# Substitutions in a minibinder for a Streptomyces phosphopantetheine-binding protein

The target, a Streptomyces phosphopantetheine-binding protein or one domain of it: VDRARLPAPAALALTGGRPPAGRREELLCRLFAETLGTGVEQVGADDDFFALGGDSIRSIRLVGRAKRAGVRFTPADVFVHRTAAAL

The starting design, a 93-residue minibinder: SRLGREIDRVARKLERLVEKFDRDGSLEEYERRQLYDGYERAEELLDEVDRALKQVRGDPAAQRYLRASRIELLMMRDALRKLIAKAEAADNQ

Folding the sequences together gives this model.
Amino acid sequence: VDRARLPAPAALALTGGRPPAGRREELLCRLFAETLGTGVEQVGADDDFFALGGDSIRSIRLVGRAKRAGVRFTPADVFVHRTAAAL
Amino acid sequence: SRLGREIDRVARKLERLVEKFDRDGSLEEYERRQLYDGYERAEELLDEVDRALKQVRGDPAAQRYLRASRIELLMMRDALRKLIAKAEAADNQ
């Protein structure tokens, strides 16, 4: 990291919790990151999409990106399940 | 069911409009009208779902379906409201 005040020194606070396990969770965390405009290392498998900055429009984007990647769920599923692991 | 098909129709249109706005940074007038129509439609369907929930008090499967439908409609209505605001802001440029 090139700036000491940025979150990199607090790696636990900057990285997501549990790393994704398996192909599906890895894909979903990547989709979360792409949708939220953040680095994939900042999205753990148990991180809440909405706590990471998701909202209704970003949920719609996520659903569309997931569909193009071959994974189907609805915006309601995102609201109810919230995390890459639960989806 | 007819309710599910109407919800799916709103969802597909919203998805396309979000993708168009993401690509172009704006929506054309007919696309903005589709947003306004979609918002109105989502509100109508929410009213329909709320009325249906009162009618199916003894049917847990129908209640679960209707509650899930309600969640989806609320999410879509909020997304429609926000995209309408974004599209209107882009128009003022």

The site was largely helical. Target Ile57, Ile60, Pro75, Ala76 and Phe79 offered nonpolar surface, Ser56 offered hydrogen bonds, and Arg61, Lys67 and Arg68 supplied positive charge. From binder helix 1, Leu14 and Val18 rested on target Ile60, while Glu15, Glu19 and Asp22 paired with target Lys67, Arg68 and Arg61, respectively. Binder helix 3 ran from target Ala76 and Phe79 to Ser56 and Ile57.

All structures and rankings here came from computational prediction, with no affinity measured. Each mutant was built on and compared with the running best, initially the starting design. Substitutions always refer to the binder.

## Ala79 to Pro and Lys82 to Pro

The mutant combining Ala79 to Pro and Lys82 to Pro ranked far lower. Both original residues had touched target Ile57, and the Ala79 backbone had hydrogen-bonded to target Ser56. No reliable pose was predicted afterward. Proline lacks an amide hydrogen, so the pair probably disrupted helix 3.

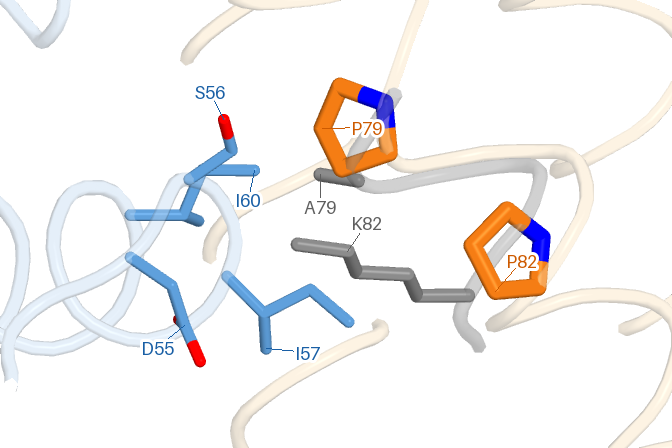
Ala79 to Pro and Lys82 to Pro, with old side chains gray, new ones orange, and target Asp55, Ser56, Ile57 and Ile60 blue. The close-ups each come from a single predicted structure, whose polar contacts are dashed; the text follows the consensus of the predictions, so the two can differ.

## Ala68 to Arg and Met75 to Lys

Ala68 to Arg with Met75 to Lys ranked lower. In helix 3, Ala68 had only grazed target Ala76, whereas Met75 had lain against target Phe50, Ser56 and Phe79. The mutant's placement was uncertain. Burying a charge beside aromatic rings may have been costly, although neither substitution was tested alone.

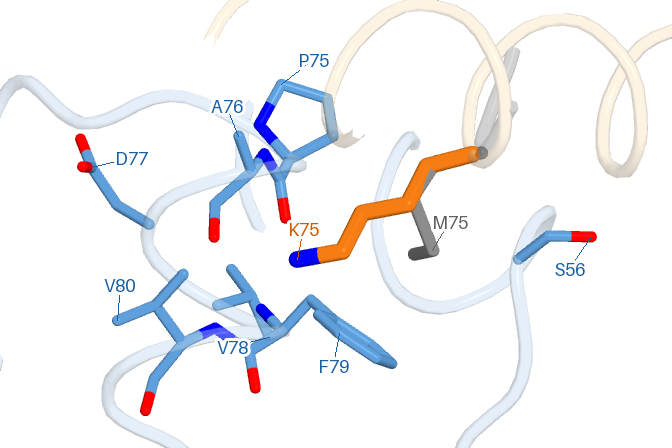
Met75 to Lys, overlaid on the earlier pose near target Ser56, Pro75 and Phe79.

## Leu14 to Gln

Changing Leu14 to Gln sent the design far lower in the ranking. This helix 1 leucine had covered target Ile60, and without it no dependable complex emerged. Glutamine is similar in size but polar, which suggested that the contact needed hydrophobic character.

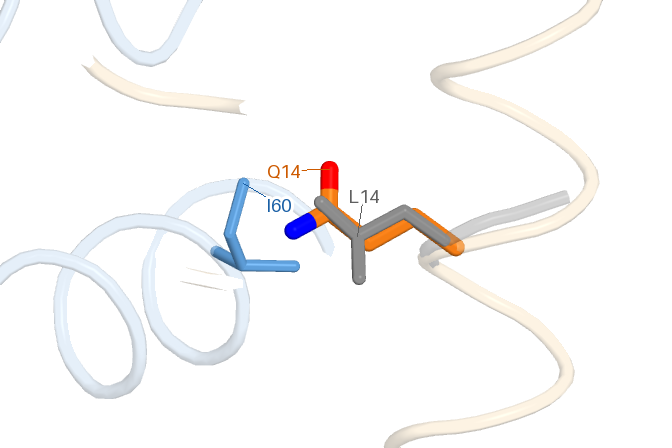
Leu14 to Gln, overlaid on the earlier pose beside target Ile60.

## Glu72 to Lys and Leu83 to Gln

Together, Glu72 to Lys and Leu83 to Gln ranked far lower. These helix 3 residues had made only glancing contacts, Glu72 with target Thr74, Pro75 and Ala76, and Leu83 with target Ile57. The mutant could not be placed reliably, and such light contacts did not explain the drop.

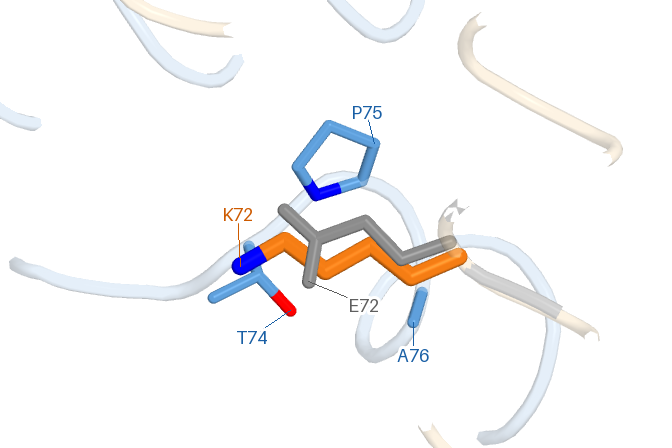
Glu72 to Lys, overlaid on the earlier pose near target Thr74, Pro75 and Ala76.

## Met75 to Leu and Leu83 to Phe

A far lower rank followed Met75 to Leu and Leu83 to Phe. Both positions stayed hydrophobic, yet the pose became uncertain. Leucine may have fitted poorly against target Phe50 and Phe79, or phenylalanine may have crowded target Ile57.

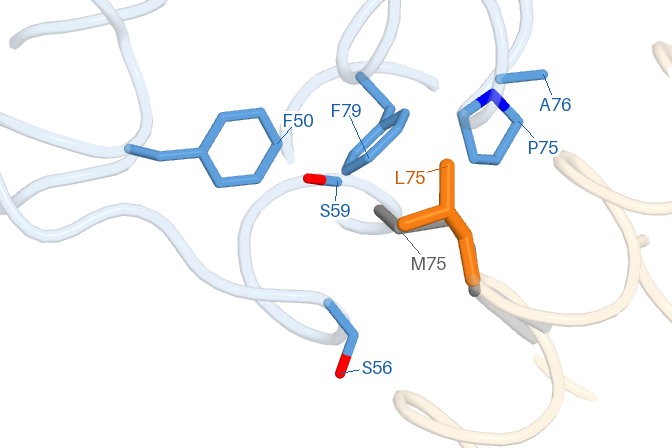
Met75 to Leu, overlaid on the earlier pose near target Phe50, Ser56 and Phe79.

## Leu14 to Glu and Ala79 to Gly

Leu14 to Glu with Ala79 to Gly ranked far lower and gave no trustworthy pose. Glutamate would bring charge to nonpolar target Ile60. Glycine would remove the methyl group that met target Ser56 and Ile57, and it tends to loosen helices. Either could have contributed.

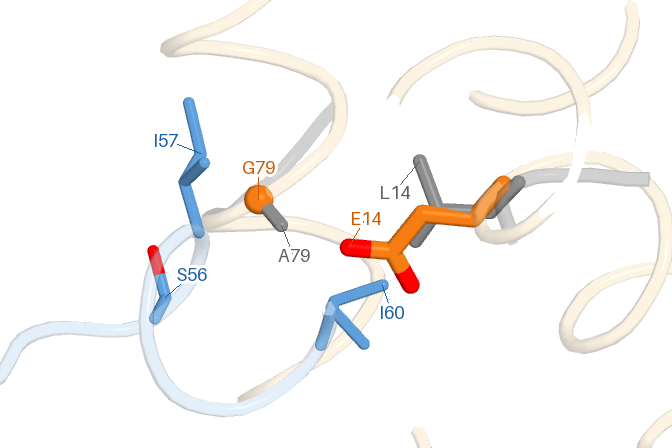
Leu14 to Glu and Ala79 to Gly, overlaid on the earlier pose near target Ser56, Ile57 and Ile60.

## Asp78 to Ala and Lys82 to Leu

With Asp78 to Ala and Lys82 to Leu, the design ranked lower. In helix 3, Asp78 had hydrogen-bonded to target Ser56, and Lys82 had leaned on target Ile57. The new contacts were unresolved, but alanine's side chain cannot hydrogen-bond, a plausible part of the cost.

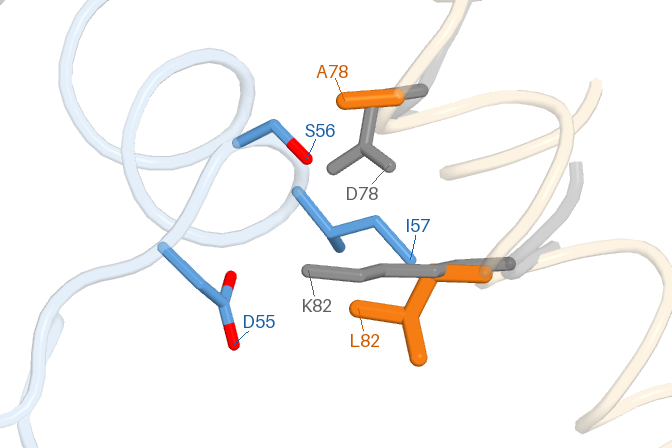
Asp78 to Ala and Lys82 to Leu beside target Asp55, Ser56 and Ile57.

## Glu72 to Tyr

Glu72 to Tyr ranked lower, leaving the starting design as the running best. Glutamate had only brushed target Thr74, Pro75 and Ala76, and tyrosine yielded no convincing arrangement. There may have been too little room for a ring.

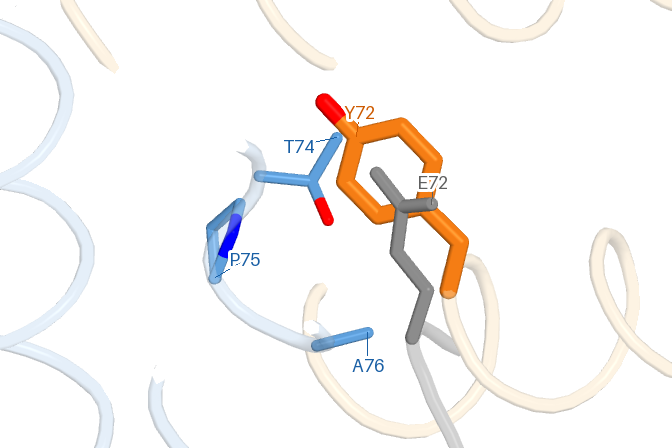
Glu72 to Tyr near target Thr74, Pro75 and Ala76.

## Glu72 to Ser

Glu72 to Ser ranked far higher and became the running best. Where glutamate had skimmed the surface, serine sat against target Pro75 and hydrogen-bonded to the backbone of target Ala76. Elsewhere, binder Glu15 gained contact with target Gly64, while binder Met75 lost its packing against target Ser56. A short polar side chain apparently suited a space that glutamate, lysine and tyrosine were too large to use.

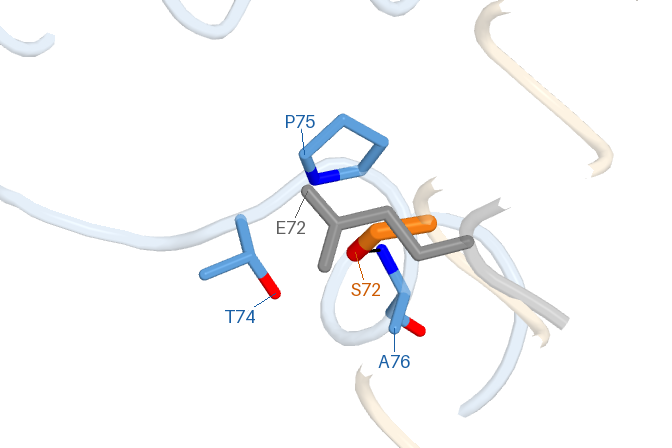
Glu72 to Ser near target Thr74, Pro75 and Ala76.

## Asp78 to Gln and Ala79 to Gly

The pair Asp78 to Gln and Ala79 to Gly ranked far lower. Both original residues had hydrogen-bonded to target Ser56, and the mutant had no well-defined pose. Glutamine's extra length, the lost charge or glycine's flexibility might have disturbed this close fit.

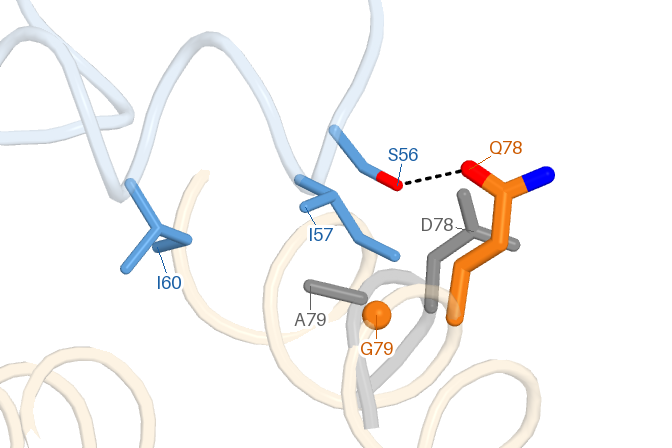
Asp78 to Gln and Ala79 to Gly beside target Ser56, Ile57 and Ile60.

## Ala68 to Pro and Ser72 to Glu

Ala68 to Pro with Ser72 to Glu ranked far lower. Proline, like alanine, hardly reached target Ala76. Glutamate kept contact with target Pro75 but lost the hydrogen bond to the Ala76 backbone. Binder Val18 and Asp22 gained packing against target Arg61, while binder Glu15 left target Gly64. The lost bond probably mattered, though proline may also have strained helix 3.

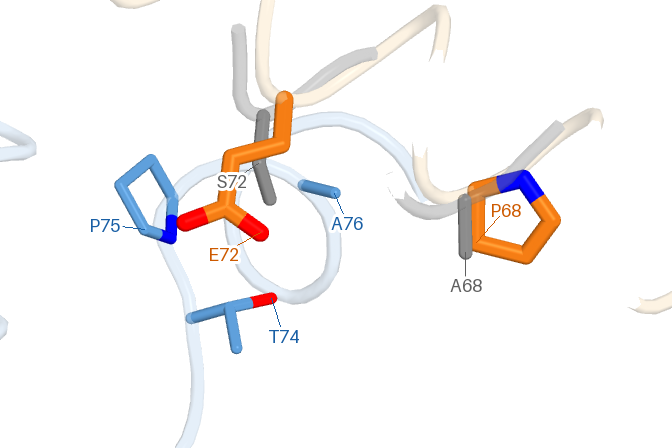
Ala68 to Pro and Ser72 to Glu near target Thr74, Pro75 and Ala76.

## Val18 to Lys

The Val18 to Lys mutant ranked far lower. In the running best, this helix 1 valine had rested on target Ile57. Lysine left the docking uncertain, plausibly because a long, charged side chain suited neither that nonpolar surface nor nearby target Arg61.

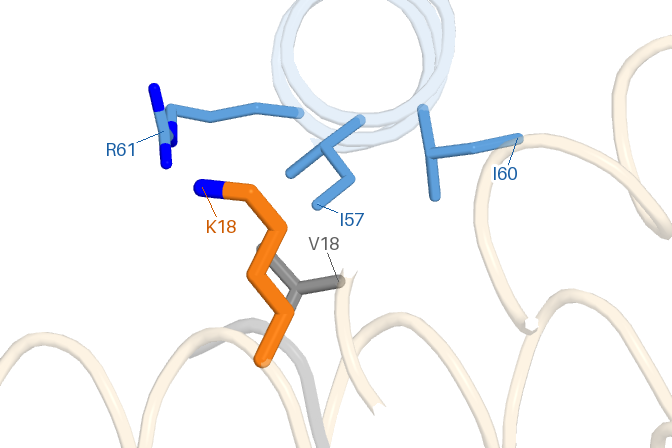
Val18 to Lys, overlaid on the earlier pose near target Ile57, Ile60 and Arg61.

## Glu15 to Gln

Glu15 to Gln lowered the rank. Glutamate had packed against target Ile60 and Gly64 and formed a salt bridge with target Lys67. Glutamine lost the bridge and only grazed target Ile60, Val63 and Gly64. The charge had probably held this flexible side chain in place.

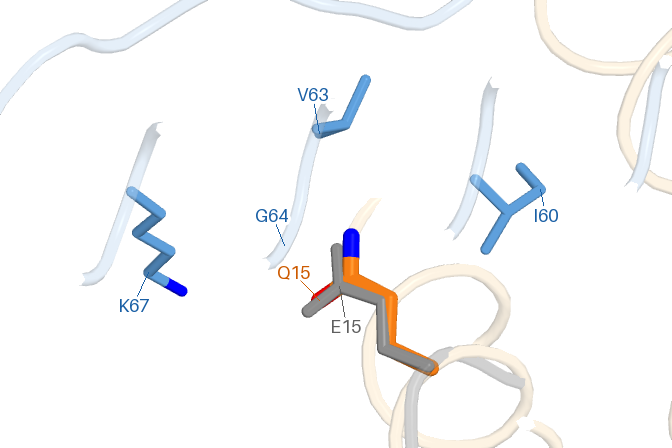
Glu15 to Gln beside target Ile60, Val63, Gly64 and Lys67.

## Ala79 to Arg

With Ala79 to Arg, the design ranked far lower. Alanine had nestled against target Ser56 and Ile57, close enough for its backbone to bond to the serine. No credible pose was found with arginine, whose bulk probably prevented that approach.

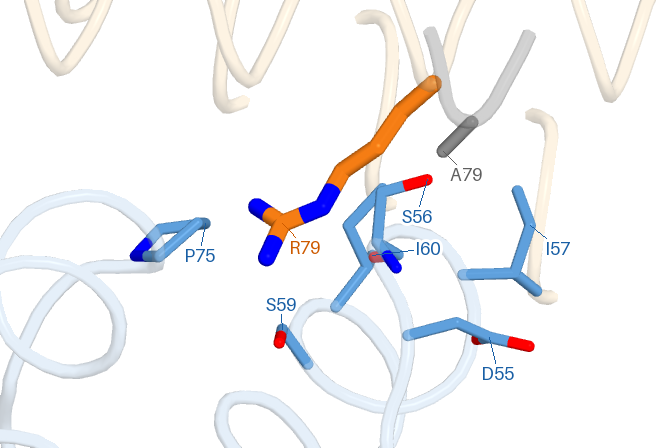
Ala79 to Arg among target Asp55, Ser56, Ile57 and Ile60.

## Glu15 to Ile and Met75 to Val

Glu15 to Ile with Met75 to Val ranked higher, and both were carried forward. Isoleucine gave up the salt bridge but kept the packing against target Ile60 and Gly64. Valine retained target Pro75 and Phe79 and exchanged target Phe50 for Ser56. Binder Val18 gained contact with target Arg61, while binder Ile71 lost target Phe79. Compact, branched hydrophobic residues may have fitted without needing a charge to anchor them, but their separate contributions were unknown.

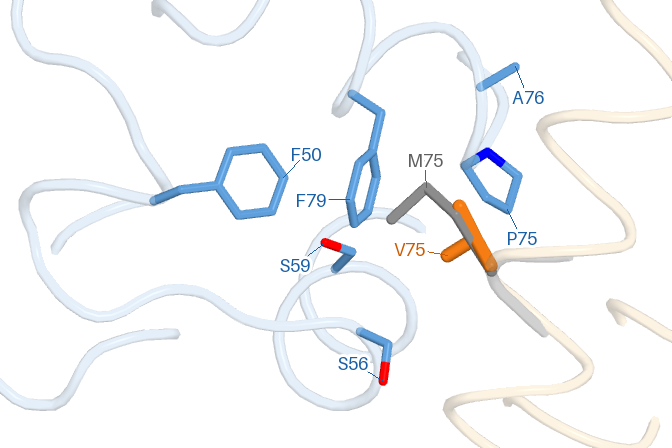
Met75 to Val among target Phe50, Ser56, Pro75 and Phe79.

## Asp78 to Asn

Asp78 to Asn ranked lower. Asparagine preserved both the hydrogen bond and the packing with target Ser56. However, binder Ala79 lost its backbone bond to that serine, and binder Val18 lost contact with target Arg61. Even this conservative substitution appeared to shift the wider interface.

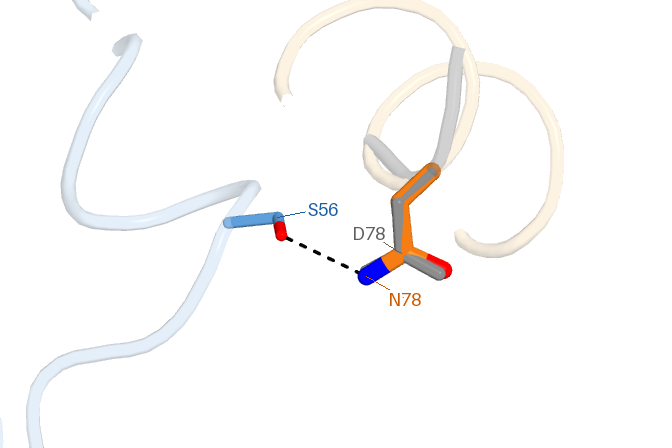
Asp78 to Asn beside target Ser56.

## Ile15 to Met

A far lower rank resulted from Ile15 to Met. Methionine still met target Ile60 and Gly64 and also reached target Val63, so the contacts did not explain the result. Its greater flexibility was one possible cost.

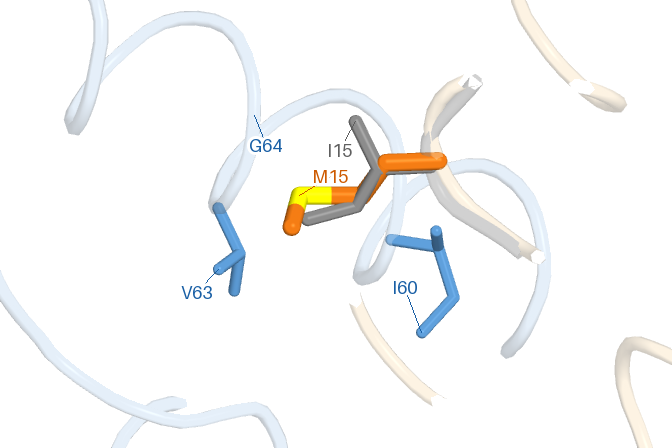
Ile15 to Met beside target Ile60, Val63 and Gly64.

## Lys82 to Arg

Lys82 to Arg left the rank essentially unchanged and was not kept. Arginine lay against target Ile57, as lysine had, and added a hydrogen bond to target Ser56. The aliphatic stretch common to both side chains may have mattered more than the extra bond.

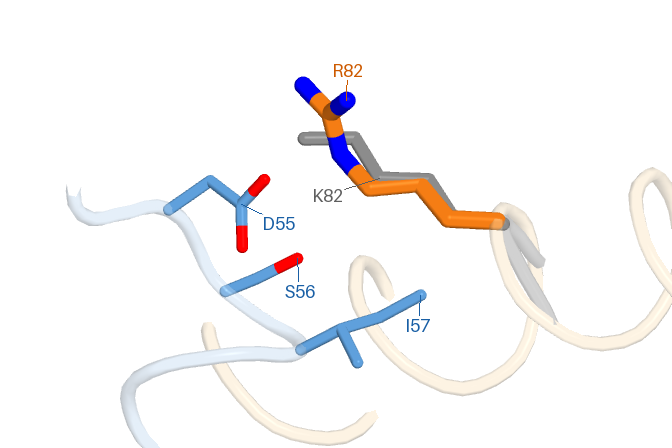
Lys82 to Arg near target Asp55, Ser56 and Ile57.

## Ala11 to Leu and Arg12 to Glu

Ala11 to Leu with Arg12 to Glu ranked higher and became the running best. In helix 1, alanine had made no steady target contact, whereas leucine reached target Pro75. Arginine had brushed the like-charged target Lys67, whereas glutamate formed a salt bridge with it. Binder Ile71 also regained target Phe79. Added packing and complementary charge could both have helped, but neither was isolated.

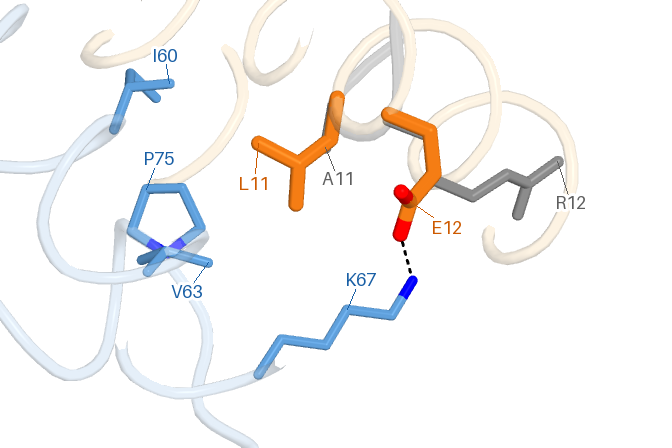
Ala11 to Leu and Arg12 to Glu near target Ile60, Val63, Lys67 and Pro75.

## The resulting design and what the predictions favored

The best design overall: SRLGREIDRVLEKLIRLVEKFDRDGSLEEYERRQLYDGYERAEELLDEVDRALKQVRGDPAAQRYLRASRISLLVMRDALRKLIAKAEAADNQ

It carried Ala11 to Leu, Arg12 to Glu, Glu15 to Ile, Glu72 to Ser and Met75 to Val, and ranked far higher than the start, with a confidently predicted interface.

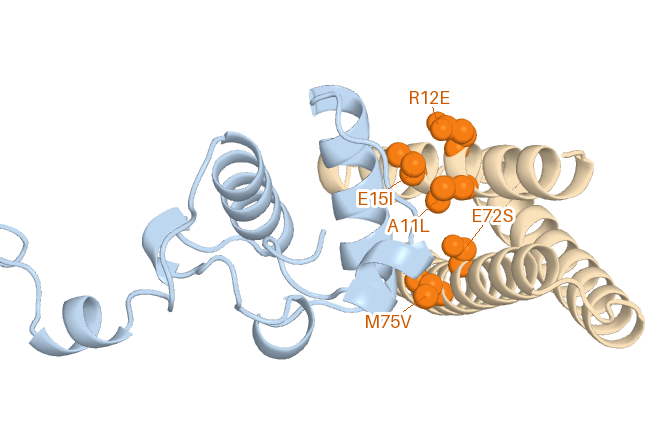
The whole final complex, with the target pale blue, the binder pale orange and side chains differing from the start as orange spheres.

On binder helix 1, the predictions favored hydrophobic side chains bordered by acids. Leu14, Ile15 and Val18 covered target Ile60, and Leu11 reached target Pro75. Binder Glu12, Glu19 and Asp22 matched target Lys67, Arg68 and Arg61.

On helix 3, they favored small residues where the chains came close: serine at 72 for the target Ala76 backbone, and aspartate at 78 with alanine at 79 for target Ser56. Binder Ile71, Val75 and Met76 supplied nonpolar packing across the patch formed by target Pro75, Ala76 and Phe79, while the long side chains of binder Lys82 and Lys86 lay on target Ile57. Arginine served about equally at 82.

The predictions disfavored polar or charged replacements at binder positions 14 and 18, bulk at 72 and 79, glutamine or methionine at 15, and asparagine at 78. Proline and glycine in helix 3 also looked best avoided, although they appeared only in paired substitutions.